# Antibody mutations at the surface of Bacillus MutT

The binder covered a largely acidic surface of Bacillus MutT, annotated as a DNA mismatch repair protein. This surface comprised a glutamate-rich helix and nearby loops, a hydrophobic patch on the strands, and a helix near the N-terminus. The binder was an antibody Fv, with its heavy and light chains each numbered sequentially. All structures and changes in binding described here came from computational prediction, not measurement.

Target sequence: MGYIEDMRQLVGNRPLILVGAHVIIINEKNELLLQLRSEKNIWCIPGGALECGESLEETAKREIYEETGLITEDLQFFHMFSGTDFFSIYPNGDQVYGVMAVYVCHHFHGSLQVDKQESKDLRFYSFDTLPETLAPQHKLILPLINGLTINKGCPAD

Starting Fv: VH: EVQLVESGGGLVQPGGSLRLSCAASGFIFSVYSFHWVRQAPGKGLEWVAYISVRRGETDYADSVKGRFTISADTSKNTAYLQMNSLRAEDTAVYYCARESRRRGFDYHRKIAYWGQGTLVTVSS VL: DIQMTQSPSSLSASVGDRVTITCRASQDILSFFAWYQQKPGKAPKLLIYSATSLQSGVPSRFSGSGSGTDFTLTISSLQPEDFATYYCQQNFGGRMTFGQGTKVEIK

Modelled complex:
Amino acid sequence: MGYIEDMRQLVGNRPLILVGAHVIIINEKNELLLQLRSEKNIWCIPGGALECGESLEETAKREIYEETGLITEDLQFFHMFSGTDFFSIYPNGDQVYGVMAVYVCHHFHGSLQVDKQESKDLRFYSFDTLPETLAPQHKLILPLINGLTINKGCPAD
Amino acid sequence: EVQLVESGGGLVQPGGSLRLSCAASGFIFSVYSFHWVRQAPGKGLEWVAYISVRRGETDYADSVKGRFTISADTSKNTAYLQMNSLRAEDTAVYYCARESRRRGFDYHRKIAYWGQGTLVTVSS
Amino acid sequence: DIQMTQSPSSLSASVGDRVTITCRASQDILSFFAWYQQKPGKAPKLLIYSATSLQSGVPSRFSGSGSGTDFTLTISSLQPEDFATYYCQQNFGGRMTFGQGTKVEIK
């Protein structure tokens, strides 16, 4: 069992401050990887929760491997999110103030593996055609994500 | 696709030993947890043992603790249940089941993938 | 260990009936709780996880409710294929326990 399970057994539904790492994986076509969650039909940036004893980079690499089968290299820290926009109440009543570390990864290898229990789909999307059903907290990243592709193919000012 | 195939069941005398295998395919074996659940003829489900392959953690029901050992071999994508000092009350169909891995902050424990079961009969 | 007590042990109902099965935990288990369906000669099938969440591929006539110590499985309109035994399960902590089962028979 992991840290979150242990804490929930001790504190129930009370608010927890939890830290996670997510990775914007960008392929050679400048598309980002999204994951369609089975339970909610919501596209998400892949990632997950920090475990005791891990660095955020270690969490990022582990969660991407576990979620997608991809092995990531050269993770670059991009942004940190926190505050009331990252508060959630889950269906079981659990309350979380999330701290979300976001990394960018341009170098990865391996083949996508979809566990149909957890994901309906894993797909690369163009930044111009992101799905409407993107997770609300991940939508807050959209203005910053678009900056990753601004001026592609054009000279700088 | 995800498959779990149990084998190694059979007839054994009281006090004997048997090893069950759960061969897994269609997923990354090392990132999941596995359970053995048994069902005596005409009876309900009884949880037996658990292993987290990733974390190396194990636990056992009191009824089998000290007699049964759960293990995994990642090179063969197989979980095992070594059953020693078998008793008549260990007679059951033994199911292997895979627990979903934890994801995000919204924790869920799901045991959705089950094998077909293998019968163990302990009789003199 | 946490004991799970199901009620009733068996019931008979007609197609179209609303069926309710209850399960009580011997201690507060929050929402660390699941419902399973099992047909003769088959492995258990997950219906509901985390007390209220419907597993993918399970018909919407199945629903779960409750938290803490008292949990309910509801079948809103019983179908012929719902003849089975239903088990509750706690997964609070590392050790799991199942209820004794509820056999549902179609009249």
């Amino acid at each position: 069992m992991g840290y979150i399970e242990d804490m929930r057994q001790l504190v129930g539904n009370r608010p927890l401050i939890l830290v996670g790492a997510h990775v914007i994986i960008i392929n050679e076509k400048n598309e980002l990887l999204l994951q369609l969650r089975s339970e909610k039909n919501i596209w998400c940036i892949p990632g997950g929760a920090l475990e005791c004893g891990e660095s955020l980079e270690e969490t990022a690499k582990r969660e991407i491997y576990e979620e997608t089968g991809l092995i990531t290299e050269d993770l670059q820290f991009f942004h940190m999110f926190s505050g009331t926009d990252f508060f959630s109440i889950y269906p079981n009543g659990d309350q979380v103030y999330g701290v979300m570390a976001v990394y960018v990864c341009h170098h990865f290898h391996g083949s996508l593996q979809v566990d149909k229990q957890e994901s309906k789909d894993l797909r690369f999307y163009s930044f111009d055609t992101l799905p409407e059903t993107l997770a609300p907290q991940h939508k807050l990243i959209l203005p910053l994500i678009n900056g990753l592709t601004i001026n592609k193919g054009c000279p700088a000012d | 696709e995800v498959q779990l195939v149990e084998s190694g069941g059979g007839l054994v005398q009281p006090g004997g030993s048997l090893r069950l295998s759960c061969a897994a395919s269609g997923f990354i074996f090392s990132v999941y947890s596995f359970h053995w659940v048994r069902q005596a003829p005409g009876k309900g489900l009884e949880w037996v043992a658990y292993i987290s392959v990733r974390r190396g953690e194990t636990d056992y029901a009191d009824s089998v603790k000290g007699r049964f050992t759960i293990s995994a071999d990642t090179s063969k994508n197989t979980a095992y249940l070594q059953m020693n000092s078998l008793r008549a009350e260990d007679t059951a169909v033994y199911y292997c089941a895979r627990e979903s891995r934890r994801r995000g902050f919204d924790y869920h424990r799901k045991i959705a993938y089950w094998g077909q079961g293998t019968l163990v009969t302990v009789s003199s | 260990d946490i004991q799970m007590t199901q009620s009733p042990s068996s019931l008979s109902a007609s197609v179209g009936d609303r069926v309710t099965i209850t399960c009580r935990a011997s201690q507060d288990i929050l929402s660390f709780f699941a419902w399973y369906q099992q047909k003769p000669g088959k492995a258990p099938k997950l219906l509901i996880y985390s007390a209220t969440s419907l597993q993918s591929g399970v018909p919407s006539r199945f629903s779960g409710s409750g938290s803490g110590t008292d949990f309910t499985l509801t079948i809103s309109s019983l179908q012929p294929e719902d003849f089975a035994t239903y088990y509750c399960q706690q997964n609070f902590g590392g050790r799991m326990t199942f209820g004794q089962g509820t056999k549902v028979e179609i009249k």

Antibody residues are labelled heavy or light, and all others belong to MutT. Each candidate was made from and compared with the parent sequence, meaning the best design up to that point.

## Heavy-chain loops and the acidic surface

The first candidate combined heavy R55K in CDR-H2 with heavy R101K in CDR-H3. Heavy Arg55 had formed a salt bridge with Glu51. Heavy Arg101 had bridged to Glu63, Glu66 and Glu67 and made hydrogen bonds with Glu66 and Glu118.

The pair ranked higher and became the parent sequence. Heavy Lys101 kept all three salt bridges and packed against Glu66 and Glu67, while heavy Lys55 hydrogen-bonded to the backbone of Met1. Nearby, heavy Arg98 gained a salt bridge to Glu118. The slimmer lysines may have let the loops settle better without giving up charge, but neither mutation could be credited separately.

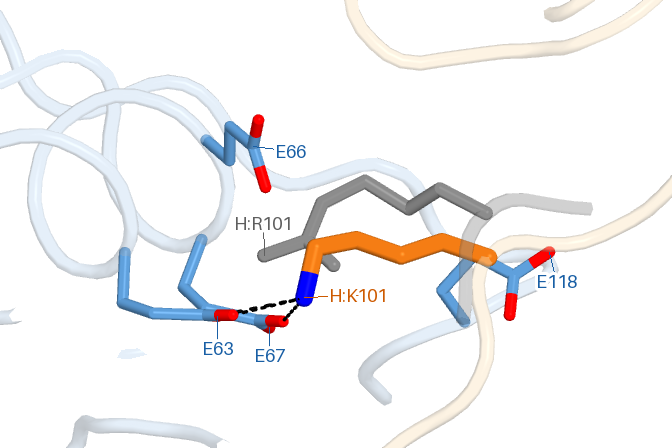
Heavy R101K beside Glu63, Glu66, Glu67 and Glu118, with the old side chain in gray, the new one in orange and target residues in blue. Each close-up shows one of several predicted models, with close polar atoms joined by dashes; the text follows the consensus of the predictions, so the two can differ.

Heavy R103H altered another CDR-H3 arginine. In the parent sequence, heavy Arg103 formed salt bridges with Glu67 and Glu118 and a hydrogen bond to the Glu118 backbone. It also lay against the like-charged Arg37.

Computed binding stayed about level, and the mutation was not kept. Histidine hydrogen-bonded to Glu67 and the Glu118 backbone. These bonds, with relief from the repulsion near Arg37, may have offset the lost salt bridges.

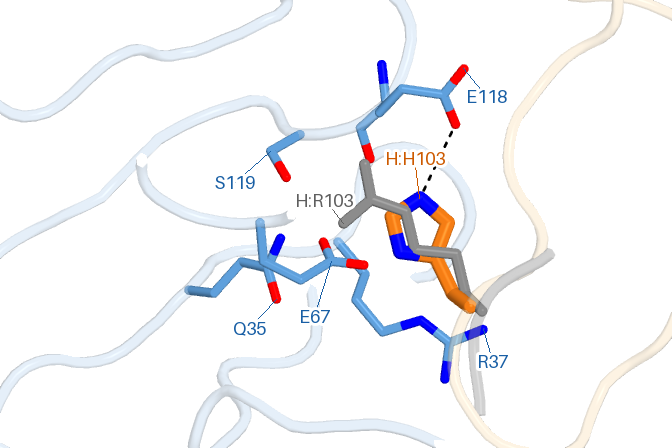
Heavy R103H with Arg37, Glu67 and Glu118 of MutT.

Heavy R103K replaced the same arginine, between Arg37 and the two glutamates, with a different basic side chain. This candidate ranked alongside the parent sequence and was set aside. Lysine kept the bridge to Glu67 and packed against Arg37 and Glu118, suggesting that the second salt bridge was dispensable.

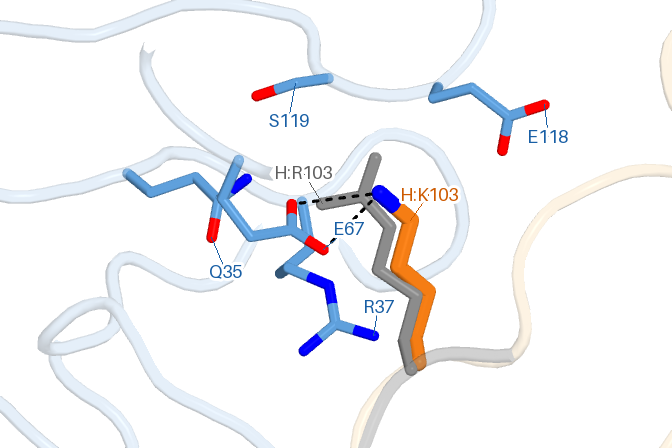
Heavy R103K near the target's Arg37, Glu67 and Glu118.

Heavy R103V put a short, branched hydrocarbon in place of that arginine and its bridges to Glu67 and Glu118. Computed binding went down, so arginine stayed. Valine still touched Arg37 and Glu118 but made no polar contact, and heavy Ser100 lost its hydrogen bond to Glu118. Taken together, the three substitutions suggested that this site suited a side chain able to donate hydrogen bonds to the acidic surface, whether or not it was charged.

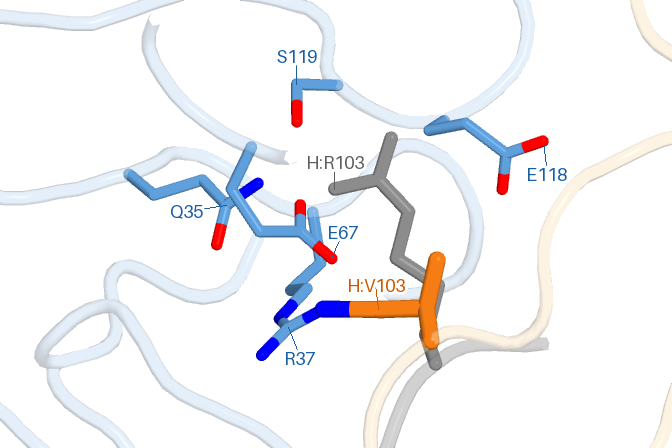
Heavy R103V shown with Arg37, Glu67 and Glu118.

The next candidate paired heavy R54K with heavy Y113S. Heavy Arg54, in CDR-H2, bridged Glu51 and Glu66 while lying against Arg62. Heavy Tyr113, at the end of CDR-H3, packed on Gln117 and hydrogen-bonded to it.

The ranking barely moved, and neither mutation was retained. Heavy Lys54 kept the bridge to Glu66 but not to Glu51, and heavy Ser113 kept a hydrogen bond to Gln117 without the ring's packing. A new bond from heavy Arg98 to Gln117 may have compensated in part.

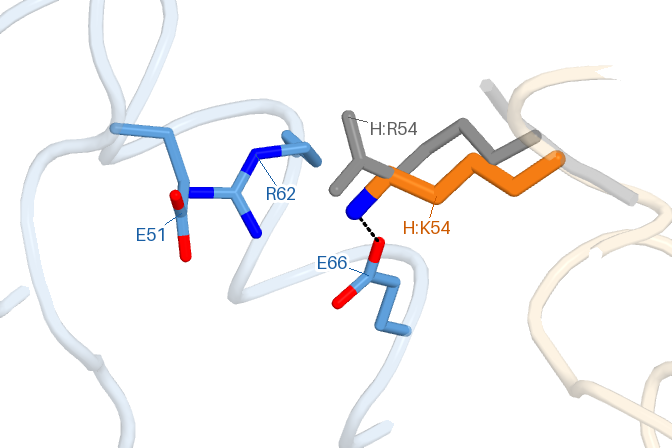
Heavy R54K among Glu51, Arg62 and Glu66 of the target.

In CDR-H1, heavy Y32R replaced a tyrosine that hydrogen-bonded to Asp115 and rested against Glu118. The mutation was expected to help, and it joined the two lysines in the parent sequence.

Heavy Arg32 formed a salt bridge with Asp115. Pairing this carboxylate with a positive charge in place of a neutral hydroxyl probably explained the gain. Other contacts also shifted: heavy Val31 packed on Tyr65 and heavy Arg109 bridged to Glu5, while heavy Ser100 and heavy Tyr113 each lost a hydrogen bond.

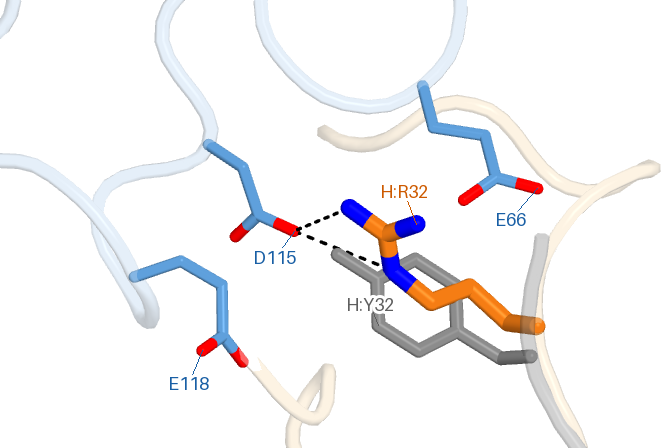
Heavy Y32R with the target's Glu66, Asp115 and Glu118.

Heavy R102H changed a CDR-H3 arginine whose only contact at this stage was a salt bridge to Glu5. Computed binding was essentially unchanged, and the parent sequence stood. Histidine lost that bridge and only grazed Glu67. Heavy Arg109 had also been paired with Glu5 in the parent sequence, which may have made the contact redundant.

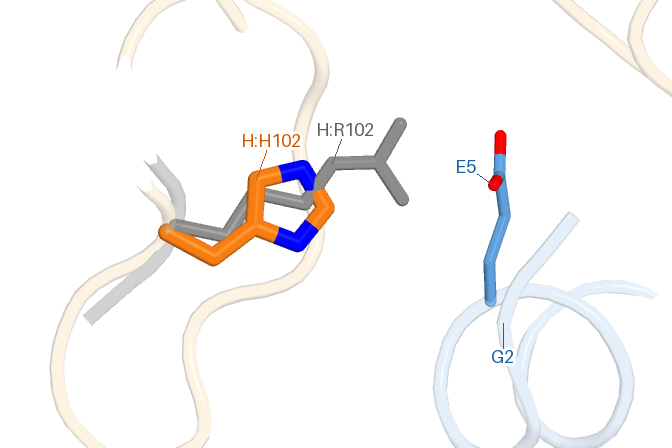
Heavy R102H near Gly2 and Glu5 of MutT.

Heavy F27V and heavy K101A were then introduced together. Heavy Phe27, in CDR-H1, packed against Asp115. Heavy Lys101 bridged Glu63, Glu66 and Glu67 and contacted Glu118 through both packing and a backbone hydrogen bond.

This candidate ranked far lower and was discarded. The antibody shifted on the target, leaving heavy Ala101 scarcely in contact with Glu118 and heavy Val27 against Gln113. Heavy Val31 lost Tyr65 and Glu66, and heavy Val2 lost Gln117. Shrinking two side chains at once may have removed the support that held the pose, although their separate effects could not be resolved.

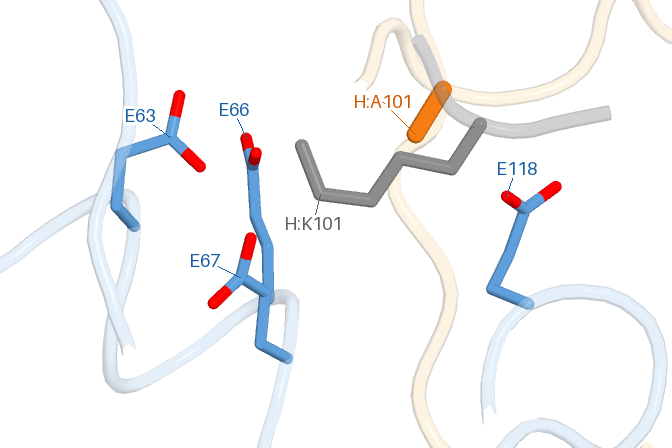
Heavy K101A with Glu63, Glu66, Glu67 and Glu118.

## The light chain and the N-terminal helix

Light F92Q and light G93N changed adjacent positions in CDR-L3. Light Phe92 had packed against Gln9, and light Gly93 had only brushed Met1 and Gln9.

The pair was expected neither to help nor to hurt, and it was not carried forward. Light Gln92 still packed on Gln9, while light Asn93 hydrogen-bonded to Gln9 and touched Met1. Heavy Glu57, however, lost its hydrogen bond to the Met1 backbone, so the polar gains and losses may have cancelled.

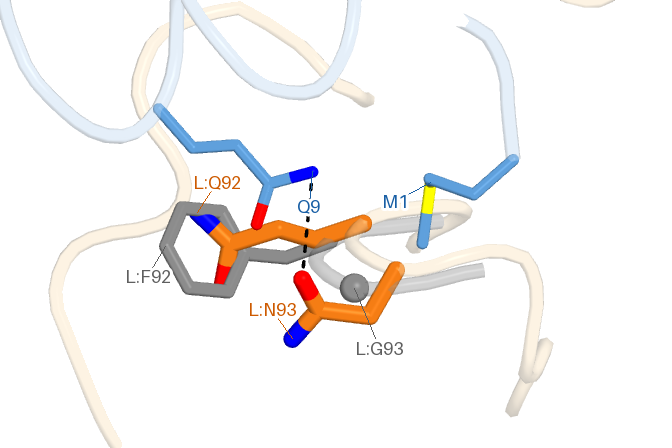
Light F92Q and G93N beside the target's Met1 and Gln9.

Light L30R, in CDR-L1, replaced a leucine that also packed on Gln9. It ranked about the same as the parent sequence, which kept leucine. The arginine hydrogen-bonded to the Gln9 backbone and lay against Gly12 but formed no salt bridge. Added positive charge apparently offered little without an acidic partner.

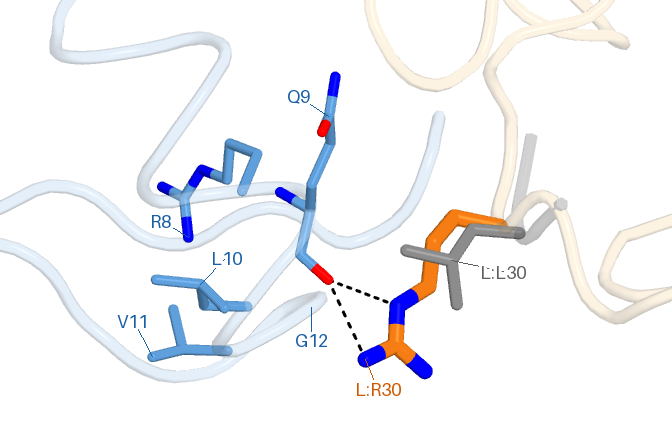
Light L30R with Arg8, Gln9 and Gly12 of MutT.

## CDR-H3 at the glutamate cluster and the strands

Heavy K101I placed a bulky nonpolar residue where lysine bridged Glu63, Glu66 and Glu67 and touched Glu118. Computed binding held steady, and lysine was retained.

Isoleucine lost all three salt bridges but kept the packing and backbone hydrogen bond with Glu118. Heavy Arg32 gained a bond to the Glu66 backbone, and heavy Arg103 gained one to Gln35. Charge at heavy position 101 therefore appeared dispensable. The earlier fall with heavy F27V and K101A more likely reflected lost bulk here, the loss of heavy Phe27, or both.

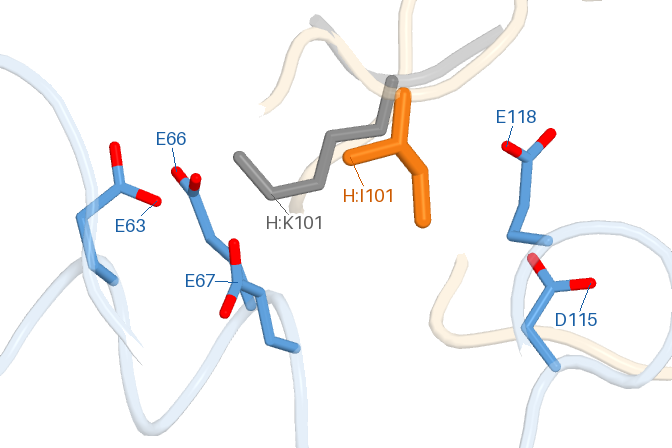
Heavy K101I among Glu63, Glu66, Glu67 and Glu118.

Heavy F105W enlarged the aromatic residue that sat against Ile4, Leu18, Val19, Gly20, Ala49, Val96 and Gly98. The ranking showed no clear change, so phenylalanine remained. Tryptophan covered nearly the same patch, gaining Tyr90 and losing Ile4. The site seemed to have room for the larger ring without rewarding it.

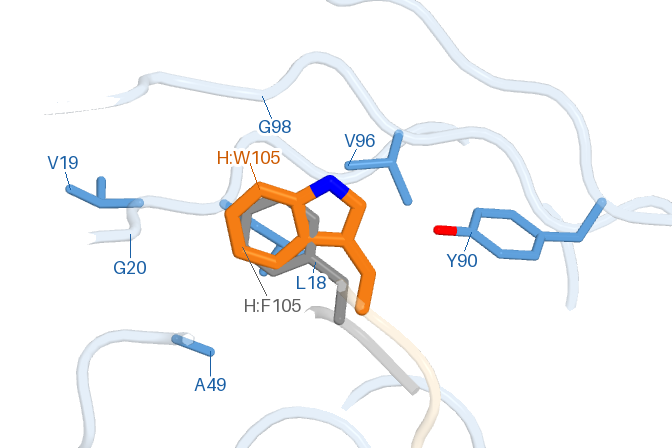
Heavy F105W against Leu18, Val19, Gly20, Ala49, Tyr90, Val96 and Gly98.

## CDR-L2 and the neighboring target loop

Light T52V exchanged a hydroxyl for a methyl group at a CDR-L2 position that had no consistent contact with MutT. Computed binding went up, and the mutation entered the parent sequence.

Light Val52 packed against Pro91 and Asn92. Light Ser31 also met Asn92, and the backbone of heavy Phe105 hydrogen-bonded to Tyr90, although heavy Tyr107 lost its bond to Asn92. Valine has nearly the shape of threonine, so the gain probably came from presenting a fully nonpolar surface to the proline ring.

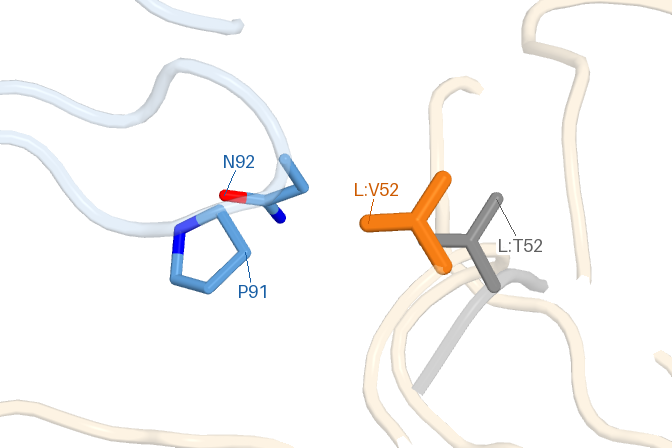
Light T52V beside Pro91 and Asn92 of the target.

## CDR-H3 residues flanking heavy Lys101

Heavy R102K changed an arginine that, in the updated parent sequence, no longer made a stable target contact. The candidate ranked level with its parent and was not adopted. Lysine likewise found no lasting partner. Together with the histidine result, this suggested that the position contributed little.

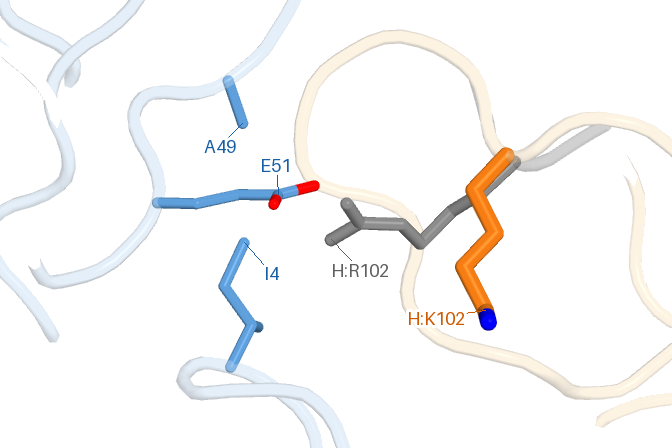
Heavy R102K with Ile4, Ala49 and Glu51 of MutT.

Heavy S100A removed the hydroxyl from a serine that made only glancing contact with Glu118. Computed binding neither rose nor fell appreciably, and serine was kept. Alanine touched Glu118 just as lightly, so the hydroxyl appeared unimportant. Elsewhere, heavy Gln3 gained contacts with Asp115 and Gln117 while heavy Arg103 lost its bridge to Glu67, indicating that individual polar contacts could come and go with little net effect.

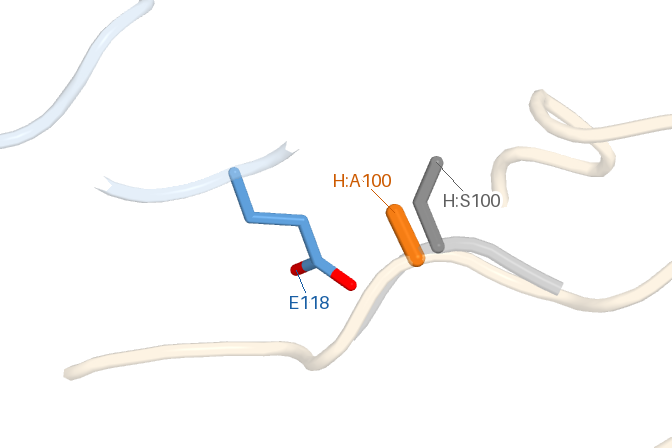
Heavy S100A next to the target's Glu118.

## The resulting interface

The best design carried heavy Y32R, R55K and R101K together with light T52V. It ranked far higher than the starting Fv, and its interface was predicted with confidence. In this model, heavy Lys55 formed a salt bridge with Glu51.

Final Fv: VH: EVQLVESGGGLVQPGGSLRLSCAASGFIFSVRSFHWVRQAPGKGLEWVAYISVRKGETDYADSVKGRFTISADTSKNTAYLQMNSLRAEDTAVYYCARESKRRGFDYHRKIAYWGQGTLVTVSS VL: DIQMTQSPSSLSASVGDRVTITCRASQDILSFFAWYQQKPGKAPKLLIYSAVSLQSGVPSRFSGSGSGTDFTLTISSLQPEDFATYYCQQNFGGRMTFGQGTKVEIK

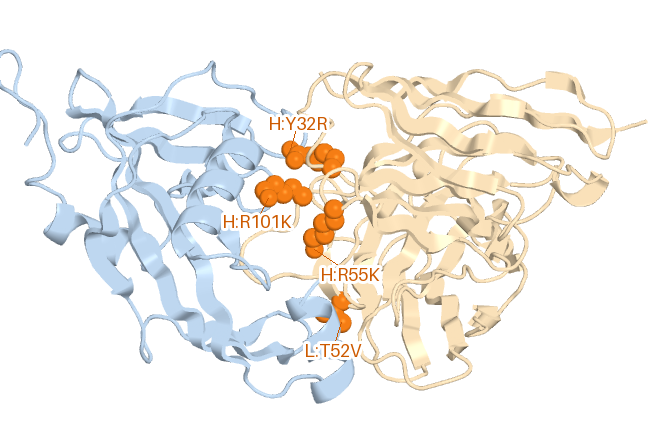
The final complex, with MutT in pale blue, the antibody in pale orange and side chains that differ from the start as orange spheres.

Overall, the predictions favored basic heavy-chain residues placed directly against MutT carboxylates. These included arginine at heavy position 32 for Asp115, and lysines at heavy positions 55 and 101, tested only as a pair, for Glu51 and the Glu63, Glu66 and Glu67 cluster. Heavy position 101 also accepted isoleucine, whereas heavy position 103 preferred a hydrogen-bond donor such as arginine, lysine or histidine. The nonpolar sites were served by an aromatic ring at heavy position 105, over the patch around Leu18 and Val96, and by valine at light position 52, against Pro91.

Extra charge at light position 30, polar residues at light positions 92 and 93, and the substitutions at heavy positions 100 and 102 brought no predicted benefit. The changes to avoid, according to the predictions, were a small hydrophobic residue such as valine at heavy position 103 and, most of all, shrinking heavy positions 27 and 101 together.